An aspartate sits partway along one helix of the target, its negative charge surrounded by small alanine, serine and glycine residues. The target is a four helix bundle protein from Bacteroidota, and the binder is an antibody Fv with a heavy chain (HC) and a light chain (LC).

Target sequence: MLCLWLCRRKVRRSSDSINSNIVEGYGRRRYKKDYIRFLTYSHSSNDETLNHLVKIAKLYPELLEEAKSLAAEYDSLGAKLYKYMSYVEKNWRT

Starting design: VH: QVQLKESGPGLVAPSQSLSITCTVSGFSLTSYRVHWVRQPPGKGLEWLGVIRKSGRTNYNSALMSRLSINRDNSKSQVFLKLNSLQTDDTAIYYCARGLSSRSFGFDYWGQGTLVTVSA VL: DIQMTQSPASLSASVGETVTITCRASENIHNELAWYQHKQGKSPQLLVYNANNLAEGVPSRFSGSGSGTQFSLKINSLQPEDFGSYYCQHSTLLGATFGGGTKLEIK

Computed backbone of the complex, before any changes:
Amino acid sequence: MLCLWLCRRKVRRSSDSINSNIVEGYGRRRYKKDYIRFLTYSHSSNDETLNHLVKIAKLYPELLEEAKSLAAEYDSLGAKLYKYMSYVEKNWRT
Amino acid sequence: QVQLKESGPGLVAPSQSLSITCTVSGFSLTSYRVHWVRQPPGKGLEWLGVIRKSGRTNYNSALMSRLSINRDNSKSQVFLKLNSLQTDDTAIYYCARGLSSRSFGFDYWGQGTLVTVSA
Amino acid sequence: DIQMTQSPASLSASVGETVTITCRASENIHNELAWYQHKQGKSPQLLVYNANNLAEGVPSRFSGSGSGTQFSLKINSLQPEDFGSYYCQHSTLLGATFGGGTKLEIK
């Protein structure tokens, strides 16, 4: 179970980074460029989480359905982050 | 009614770049992923790459040094670019929509566009 | 990378016969498998997704089965419109690989 424990840690770290970067960007949101930069970091961390989950689904049959379900959720979150980044790019002033 | 349509150059010289546009209707590019597939004459289907709902991409490892996929959501367009063309890049090129994130398969396909790479 | 090995490469059959096409994955792909029909001059058409789910509008004479590394497409009571090429495909959110194809010809 050591390999499984390490995989869960990697997913936890990348998924926590999604939230951390959103919070950091929000604190800097009066500067459009800074907000978009941290939202971009969040978007990248989300993709890293998705990649880990696809690998977990491949390597651990007992986690297949859970990993696929979570991967689908992060795929949707990635689309939401993209939409919000597009909104900030279009509508944010300075 | 979901539709995809490819528009490409037809004939291209070797060493140049190929650009193909996939125009979609009936769905949002932030709701479904779009794949590119080609079929060389007399050969089978070859997957080229995907642009996911997030805008992130993945490529066939054999082609990834020459291939890029981008999109413009406001125009409902996905773009394929293939650099350093060779004659064996001659193929019918398709764009196709992936099923939901929990399902495996491509449910709608464009009609395809023939690209010939010839001196 | 996952390799998909499809057999037979070609097959001759008569209208009314039942045929089976097989696809083998180089490693366990669970149910991550689709089947397509591709007629000359047309775009591919999804027949089966998730290994055994029939796509909308596809006749019930088509069926998919298998999981893991071995998969089959069965066509009962062949019709004239069923002749063409068939492909299996593995896919995930990150990519896809097609089998080599099976050409189904009228005998």

Every structure and outcome here is computed, with no affinity measurement behind it. Numbering runs sequentially along each chain and follows no antibody scheme. Binder residues carry HC or LC, while unmarked residues, such as that aspartate, D75, belong to the target.

Each trial makes one substitution in the template, meaning the best design so far. The starting design is the first template.

Trial 1. How does LC H30Y, in CDR-L1, compare with the template?

Prediction: It ranks far lower. The histidine donates a hydrogen bond to the backbone of A57 and rests against P61 and L64, whereas the tyrosine variant cannot be placed reliably on the target. Tyrosine is also aromatic, but it is longer and lacks ring nitrogens, so it probably cannot make the same bond from the same spot.

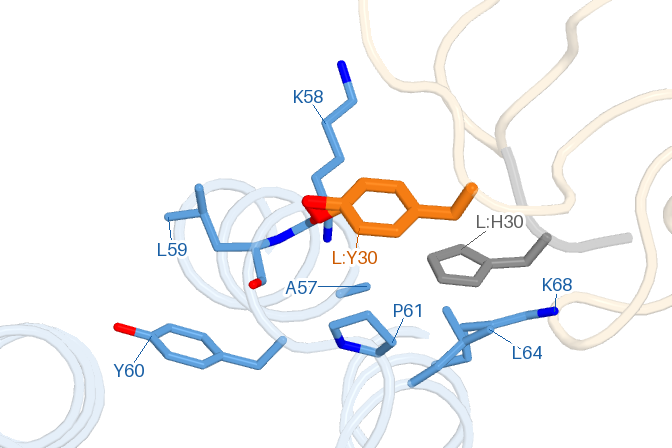
LC H30Y near A57, P61 and L64, with the old side chain in gray, the new one in orange and target residues in blue. In every panel, a dashed line is a polar contact in that particular model; the discussion ignores those that don't recur across predictions.

Trial 2. What does LC L94Q do in CDR-L3?

Prediction: Predicted affinity is much lower. Leucine makes a hydrophobic contact with V54, and with glutamine the binding position becomes uncertain. A polar amide is probably a poor partner for valine, since it gives up water without receiving hydrogen bonds in return.

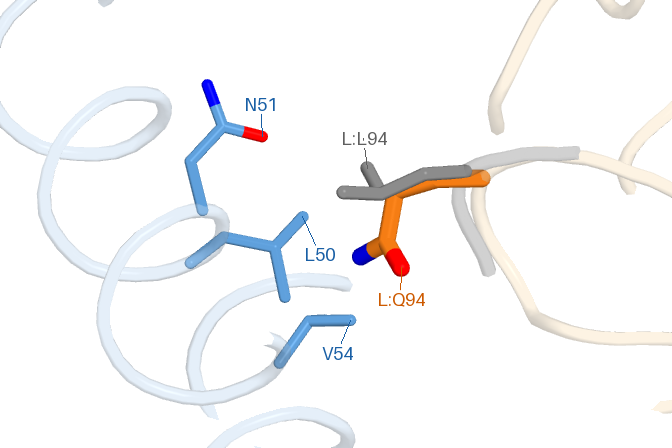
LC L94Q overlaid on the template's pose, with L50, N51 and V54.

Trial 3. How does HC S101T fare in CDR-H3?

Prediction: The variant ranks much worse. Serine lies against A72 and D75 and hydrogen-bonds to the aspartate. Threonine retains a hydroxyl, yet no dependable complex emerges. Its extra methyl may crowd the helix or turn the hydroxyl away from D75.

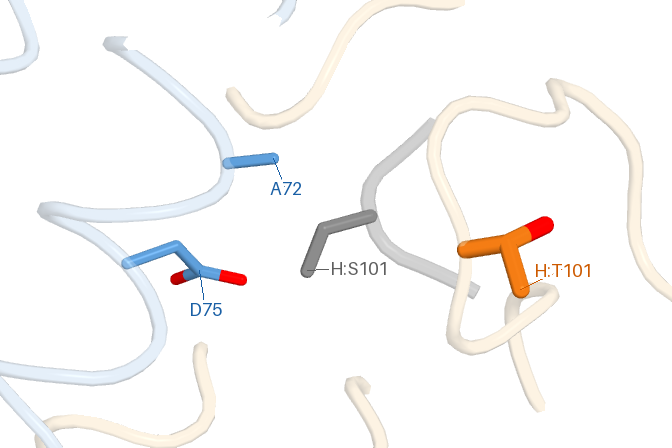
HC S101T superimposed on the template's pose, beside A72 and D75.

Trial 4. What follows from LC L93V, in CDR-L3?

Prediction: This substitution is predicted to weaken binding greatly. Leucine reaches L50, A71 and D75, spanning two stretches of helix, while the valine variant finds no clear docking position. Valine is hydrophobic too, but shorter and branched nearer the backbone, so it likely leaves that space unfilled.

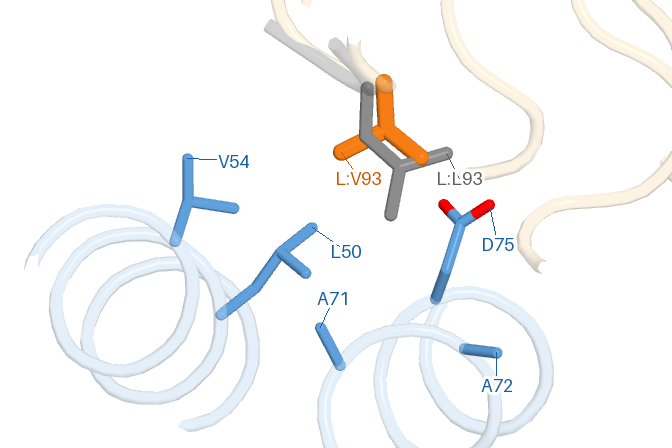
LC L93V among L50, V54, A71, A72 and D75.

Trial 5. Where does HC S54M, in CDR-H2, rank?

Prediction: It ranks far below the template. Serine nestles against H43 and G78, with a backbone hydrogen bond to H43. The methionine complex is too uncertain to interpret. Because G78 has no side chain, the loop can approach the helix closely, which may leave no room for methionine.

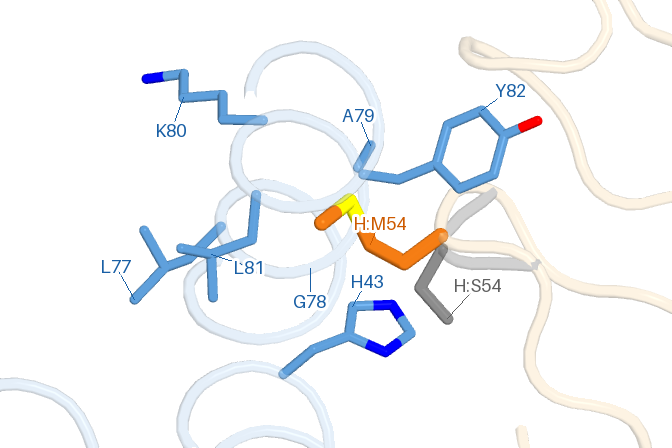
HC S54M laid onto the template's pose, near H43, G78, A79 and Y82.

Trial 6. What is the effect of HC R102H, in CDR-H3?

Prediction: The variant is predicted to bind far more weakly. Arginine lies along S69 and hydrogen-bonds to it, but with histidine the Fv has no well-defined place on the target. Histidine is shorter and mostly uncharged at neutral pH, so lost reach, lost charge or both could be responsible.

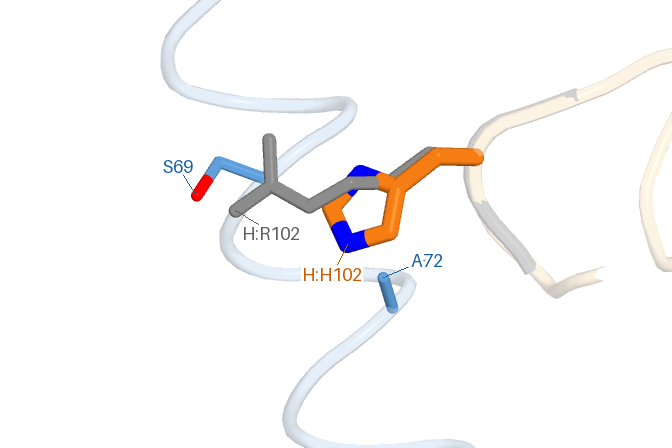
HC R102H next to S69 and A72.

Trial 7. How does HC R52F, in CDR-H2, affect predicted affinity?

Prediction: Predicted affinity is far lower. Arginine forms a salt bridge with D47, and the phenylalanine variant yields no trustworthy arrangement of the partners. A rigid nonpolar ring offers the carboxylate neither charge nor hydrogen bonds, and it may also fit poorly where a flexible chain lay.

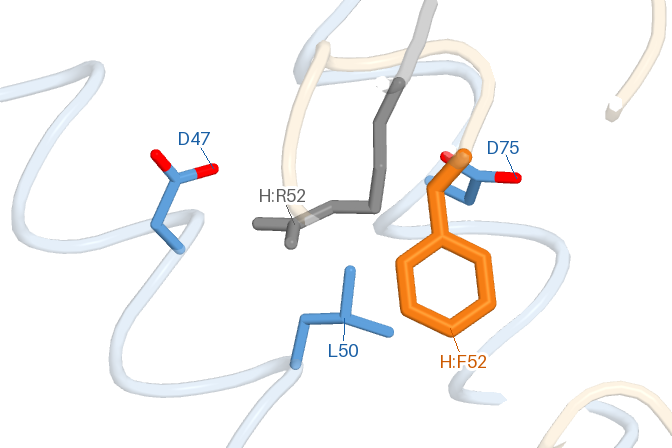
HC R52F with D47, L50 and D75.

Trial 8. How does HC S54T compare with the template?

Prediction: It ranks much lower. The snug fit of serine against H43 and G78 gives way to an unresolved binding mode. Threonine keeps the hydroxyl and adds only a methyl, which suggests that even a little extra bulk is too much here.

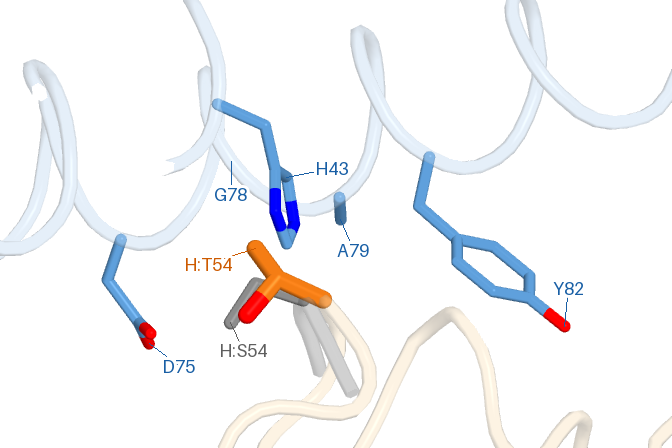
HC S54T overlaid on the template's pose, with H43, D75, G78 and A79.

Trial 9. What happens with LC N31V, in CDR-L1?

Prediction: The design ranks far worse. Asparagine accepts a hydrogen bond from K68, which a valine side chain cannot do, and the variant's placement is unreliable. The cause could be the missing polar partner for lysine, or a change in loop shape around the branched side chain.

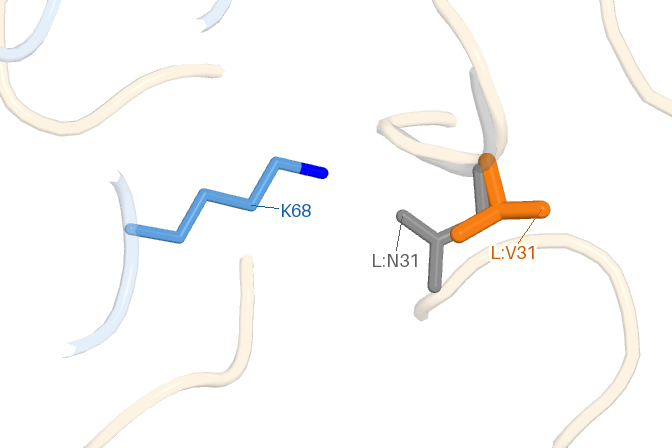
LC N31V superimposed on the template's pose, beside K68.

Trial 10. What does HC R52N do to the ranking?

Prediction: It ranks far lower. Arginine pairs with D47, while asparagine produces no convincing complex. With the phenylalanine result, this suggests that neither bulk nor polarity alone is enough, and that the position suits a long, positively charged side chain.

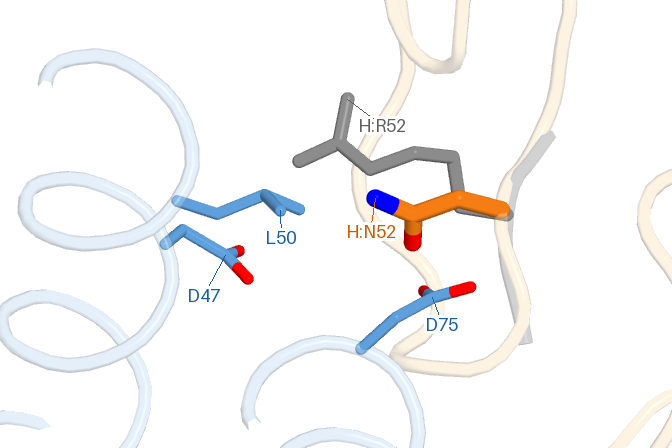
HC R52N near D47, L50 and D75.

Trial 11. How does LC T92Q fare in CDR-L3?

Prediction: The variant is predicted to bind more weakly. Threonine only grazes V54, and the glutamine variant's position on the target is in doubt. So light a contact does not explain the decline, though threonine may help shape the loop that presents LC L93 and LC L94.

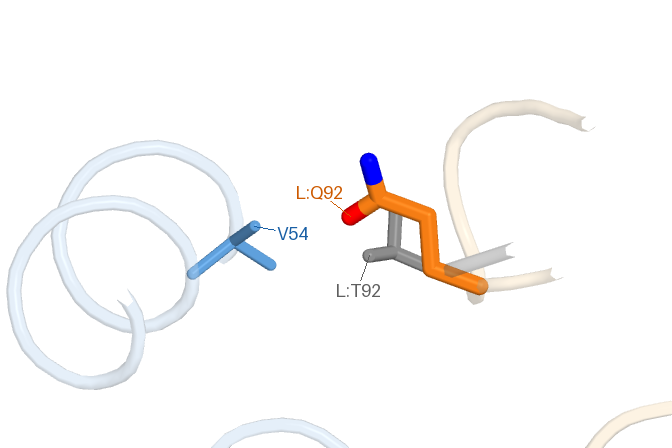
LC T92Q beside V54.

Trial 12. What follows from HC K53R, in CDR-H2?

Prediction: It ranks higher and becomes the template. Lysine lies against D75, forms a salt bridge with it and hydrogen-bonds to S76. Arginine keeps the salt bridge and rests on S76 and A79, without the hydrogen bond. Its broad guanidinium group plausibly covers more of this helix while preserving the charge pairing.

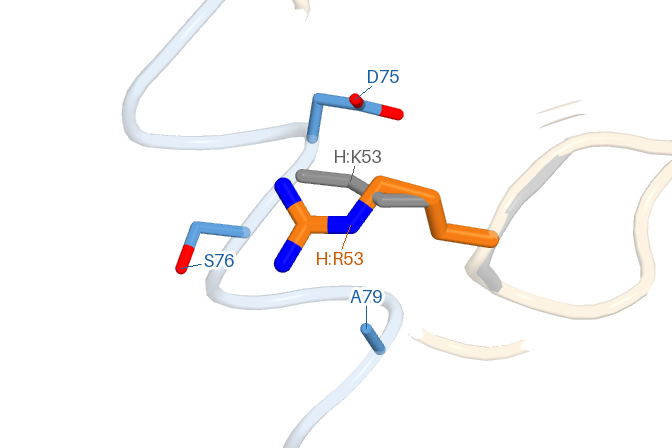
HC K53R with D75, S76 and A79.

Trial 13. Where does HC S54I rank against the template?

Prediction: It ranks much worse. Serine fits closely against H43 and G78, whereas the isoleucine variant does not settle into a credible position. Methionine, threonine and isoleucine differ in shape and polarity but all exceed serine in size, so crowding is the simplest inference.

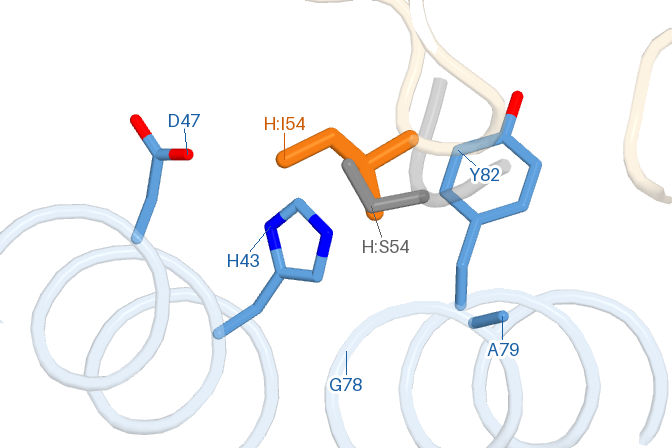
HC S54I near H43, D47, G78 and A79.

Trial 14. What is the effect of HC R56S, in CDR-H2?

Prediction: The substitution is predicted to strengthen binding and is carried forward. Arginine stretches across H43, S44 and D47, hydrogen-bonding to H43 and S44. Serine trades all this for a hydrogen bond to D47. Elsewhere, LC L93 picks up contact with L50, and HC R53 loses its salt bridge to D75.

A short hydroxyl side chain may serve D47 with less crowding and less flexibility to give up, although the mixed contact changes leave the reason open.

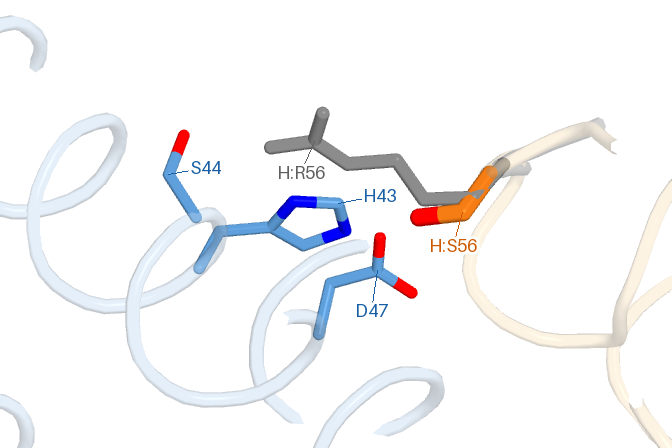
HC R56S alongside H43, S44 and D47.

Trial 15. How does HC R53S compare with the template?

Prediction: Predicted affinity is much lower. In this template arginine rests on S76 and A79, and with serine no reliable complex forms in the model. The D75 salt bridge is already absent, so its loss cannot be the explanation. Serine is probably too short to cover the helix, and it also removes positive charge near D75.

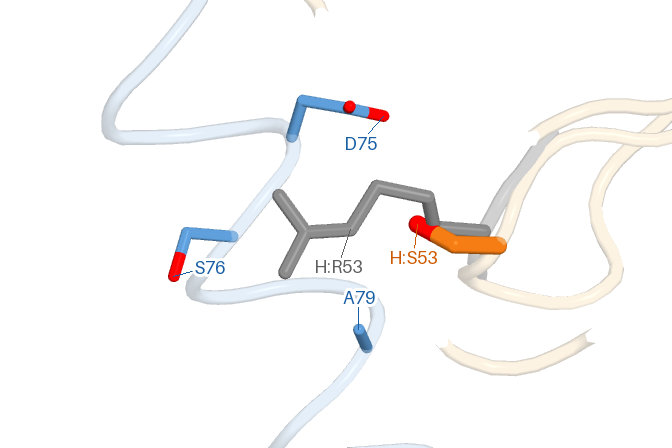
HC R53S near D75, S76 and A79.

Trial 16. What does LC E32D do in CDR-L1?

Prediction: It ranks better and becomes the template. The glutamate, although paired with K68 in the starting design, has no lasting target contact by this stage. Aspartate forms a salt bridge with K68, perhaps because the shorter chain holds its charge in a better position.

Other contacts shift too, and may contribute. HC R102 exchanges its hydrogen bond to S69 for a salt bridge with E65, and LC H90 gains a hydrogen bond to K58. Meanwhile HC F104 leaves K68, and LC E27 no longer rests on K58.

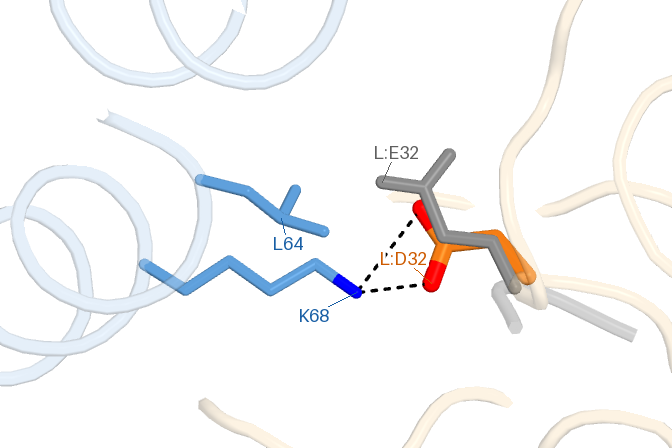
LC E32D with L64 and K68.

Trial 17. How does HC R53L affect the ranking?

Prediction: The variant ranks lower. Arginine, which again forms a salt bridge with D75 in this template, also lies on S76 and A79. Leucine merely rests against D75. In addition, HC R52 loses contact with L50, and the framework residues HC R71 and HC N73 lose contact with Y82. Leucine's bulk may explain why the decline is milder than with serine, but length and positive charge together seem to suit this spot best.

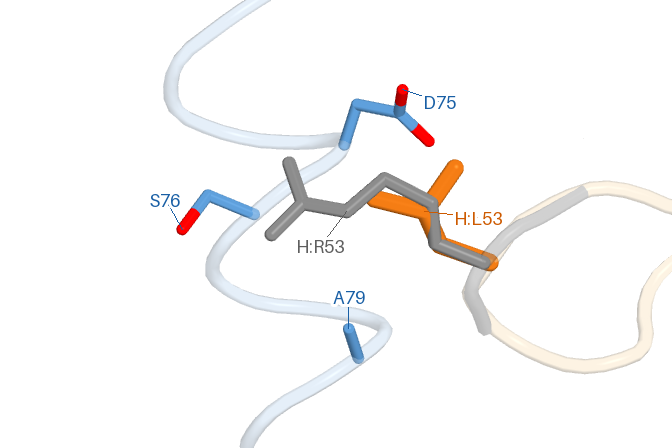
HC R53L beside D75, S76 and A79.

Trial 18. What happens with HC S54G?

Prediction: It ranks about the same, and the template stays as it is. Glycine preserves the backbone hydrogen bond to H43 but gives up serine's packing against H43 and G78. Small size therefore appears to matter more than the hydroxyl. HC R52 also loses its D47 salt bridge and its L50 contact with no clear penalty, so that bridge alone may not explain the need for arginine there.

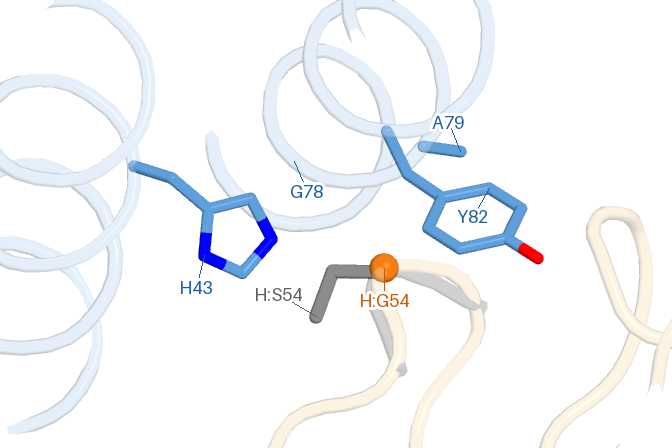
HC S54G with H43, G78, A79 and Y82.

The best design overall is the one from trial 16, carrying HC K53R, HC R56S and LC E32D. It ranks far higher than the starting design, and its interface is predicted with confidence.

Final design: VH: QVQLKESGPGLVAPSQSLSITCTVSGFSLTSYRVHWVRQPPGKGLEWLGVIRRSGSTNYNSALMSRLSINRDNSKSQVFLKLNSLQTDDTAIYYCARGLSSRSFGFDYWGQGTLVTVSA VL: DIQMTQSPASLSASVGETVTITCRASENIHNDLAWYQHKQGKSPQLLVYNANNLAEGVPSRFSGSGSGTQFSLKINSLQPEDFGSYYCQHSTLLGATFGGGTKLEIK

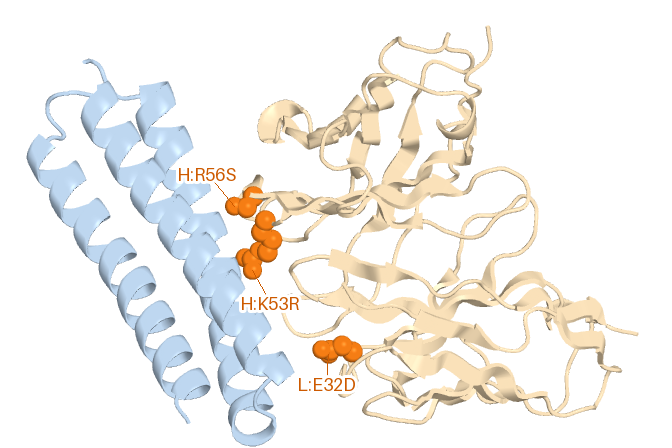
The whole final complex, with the target in pale blue, the binder in pale orange and the side chains that differ from the start as orange spheres.

Against this target, the predictions favor long, positive side chains facing the acidic residues: HC R52 at D47, HC R53 at D75 and HC R102 at E65. Between and beside them, they favor small residues close to the helices. These are serine at HC 56 for D47, serine at HC 101 for D75, and serine or glycine at HC 54, where the backbone bonds to H43.

On the light chain, the predictions favor aspartate at LC 32 opposite K68, and histidine at LC 30 against the backbone of A57 and K58. Leucines at LC 93 and LC 94 cover the patch around A71 and V54. Threonine is preferred to glutamine at LC 92, and asparagine to valine at LC 31. HC T30, HC R71 and HC N73 pack around Y82, and LC H90 bonds to K58, but their preferences are untested.

The changes predicted to be worth avoiding are added bulk at HC 54 or HC 101, shorter or neutral replacements for the arginines at HC 52, 53 and 102, a larger ring at LC 30, a shorter side chain at LC 93 and a polar one at LC 94. Even chemically similar substitutions can rank very differently here, so the predictions favor matching each side chain's reach as closely as its charge or polarity.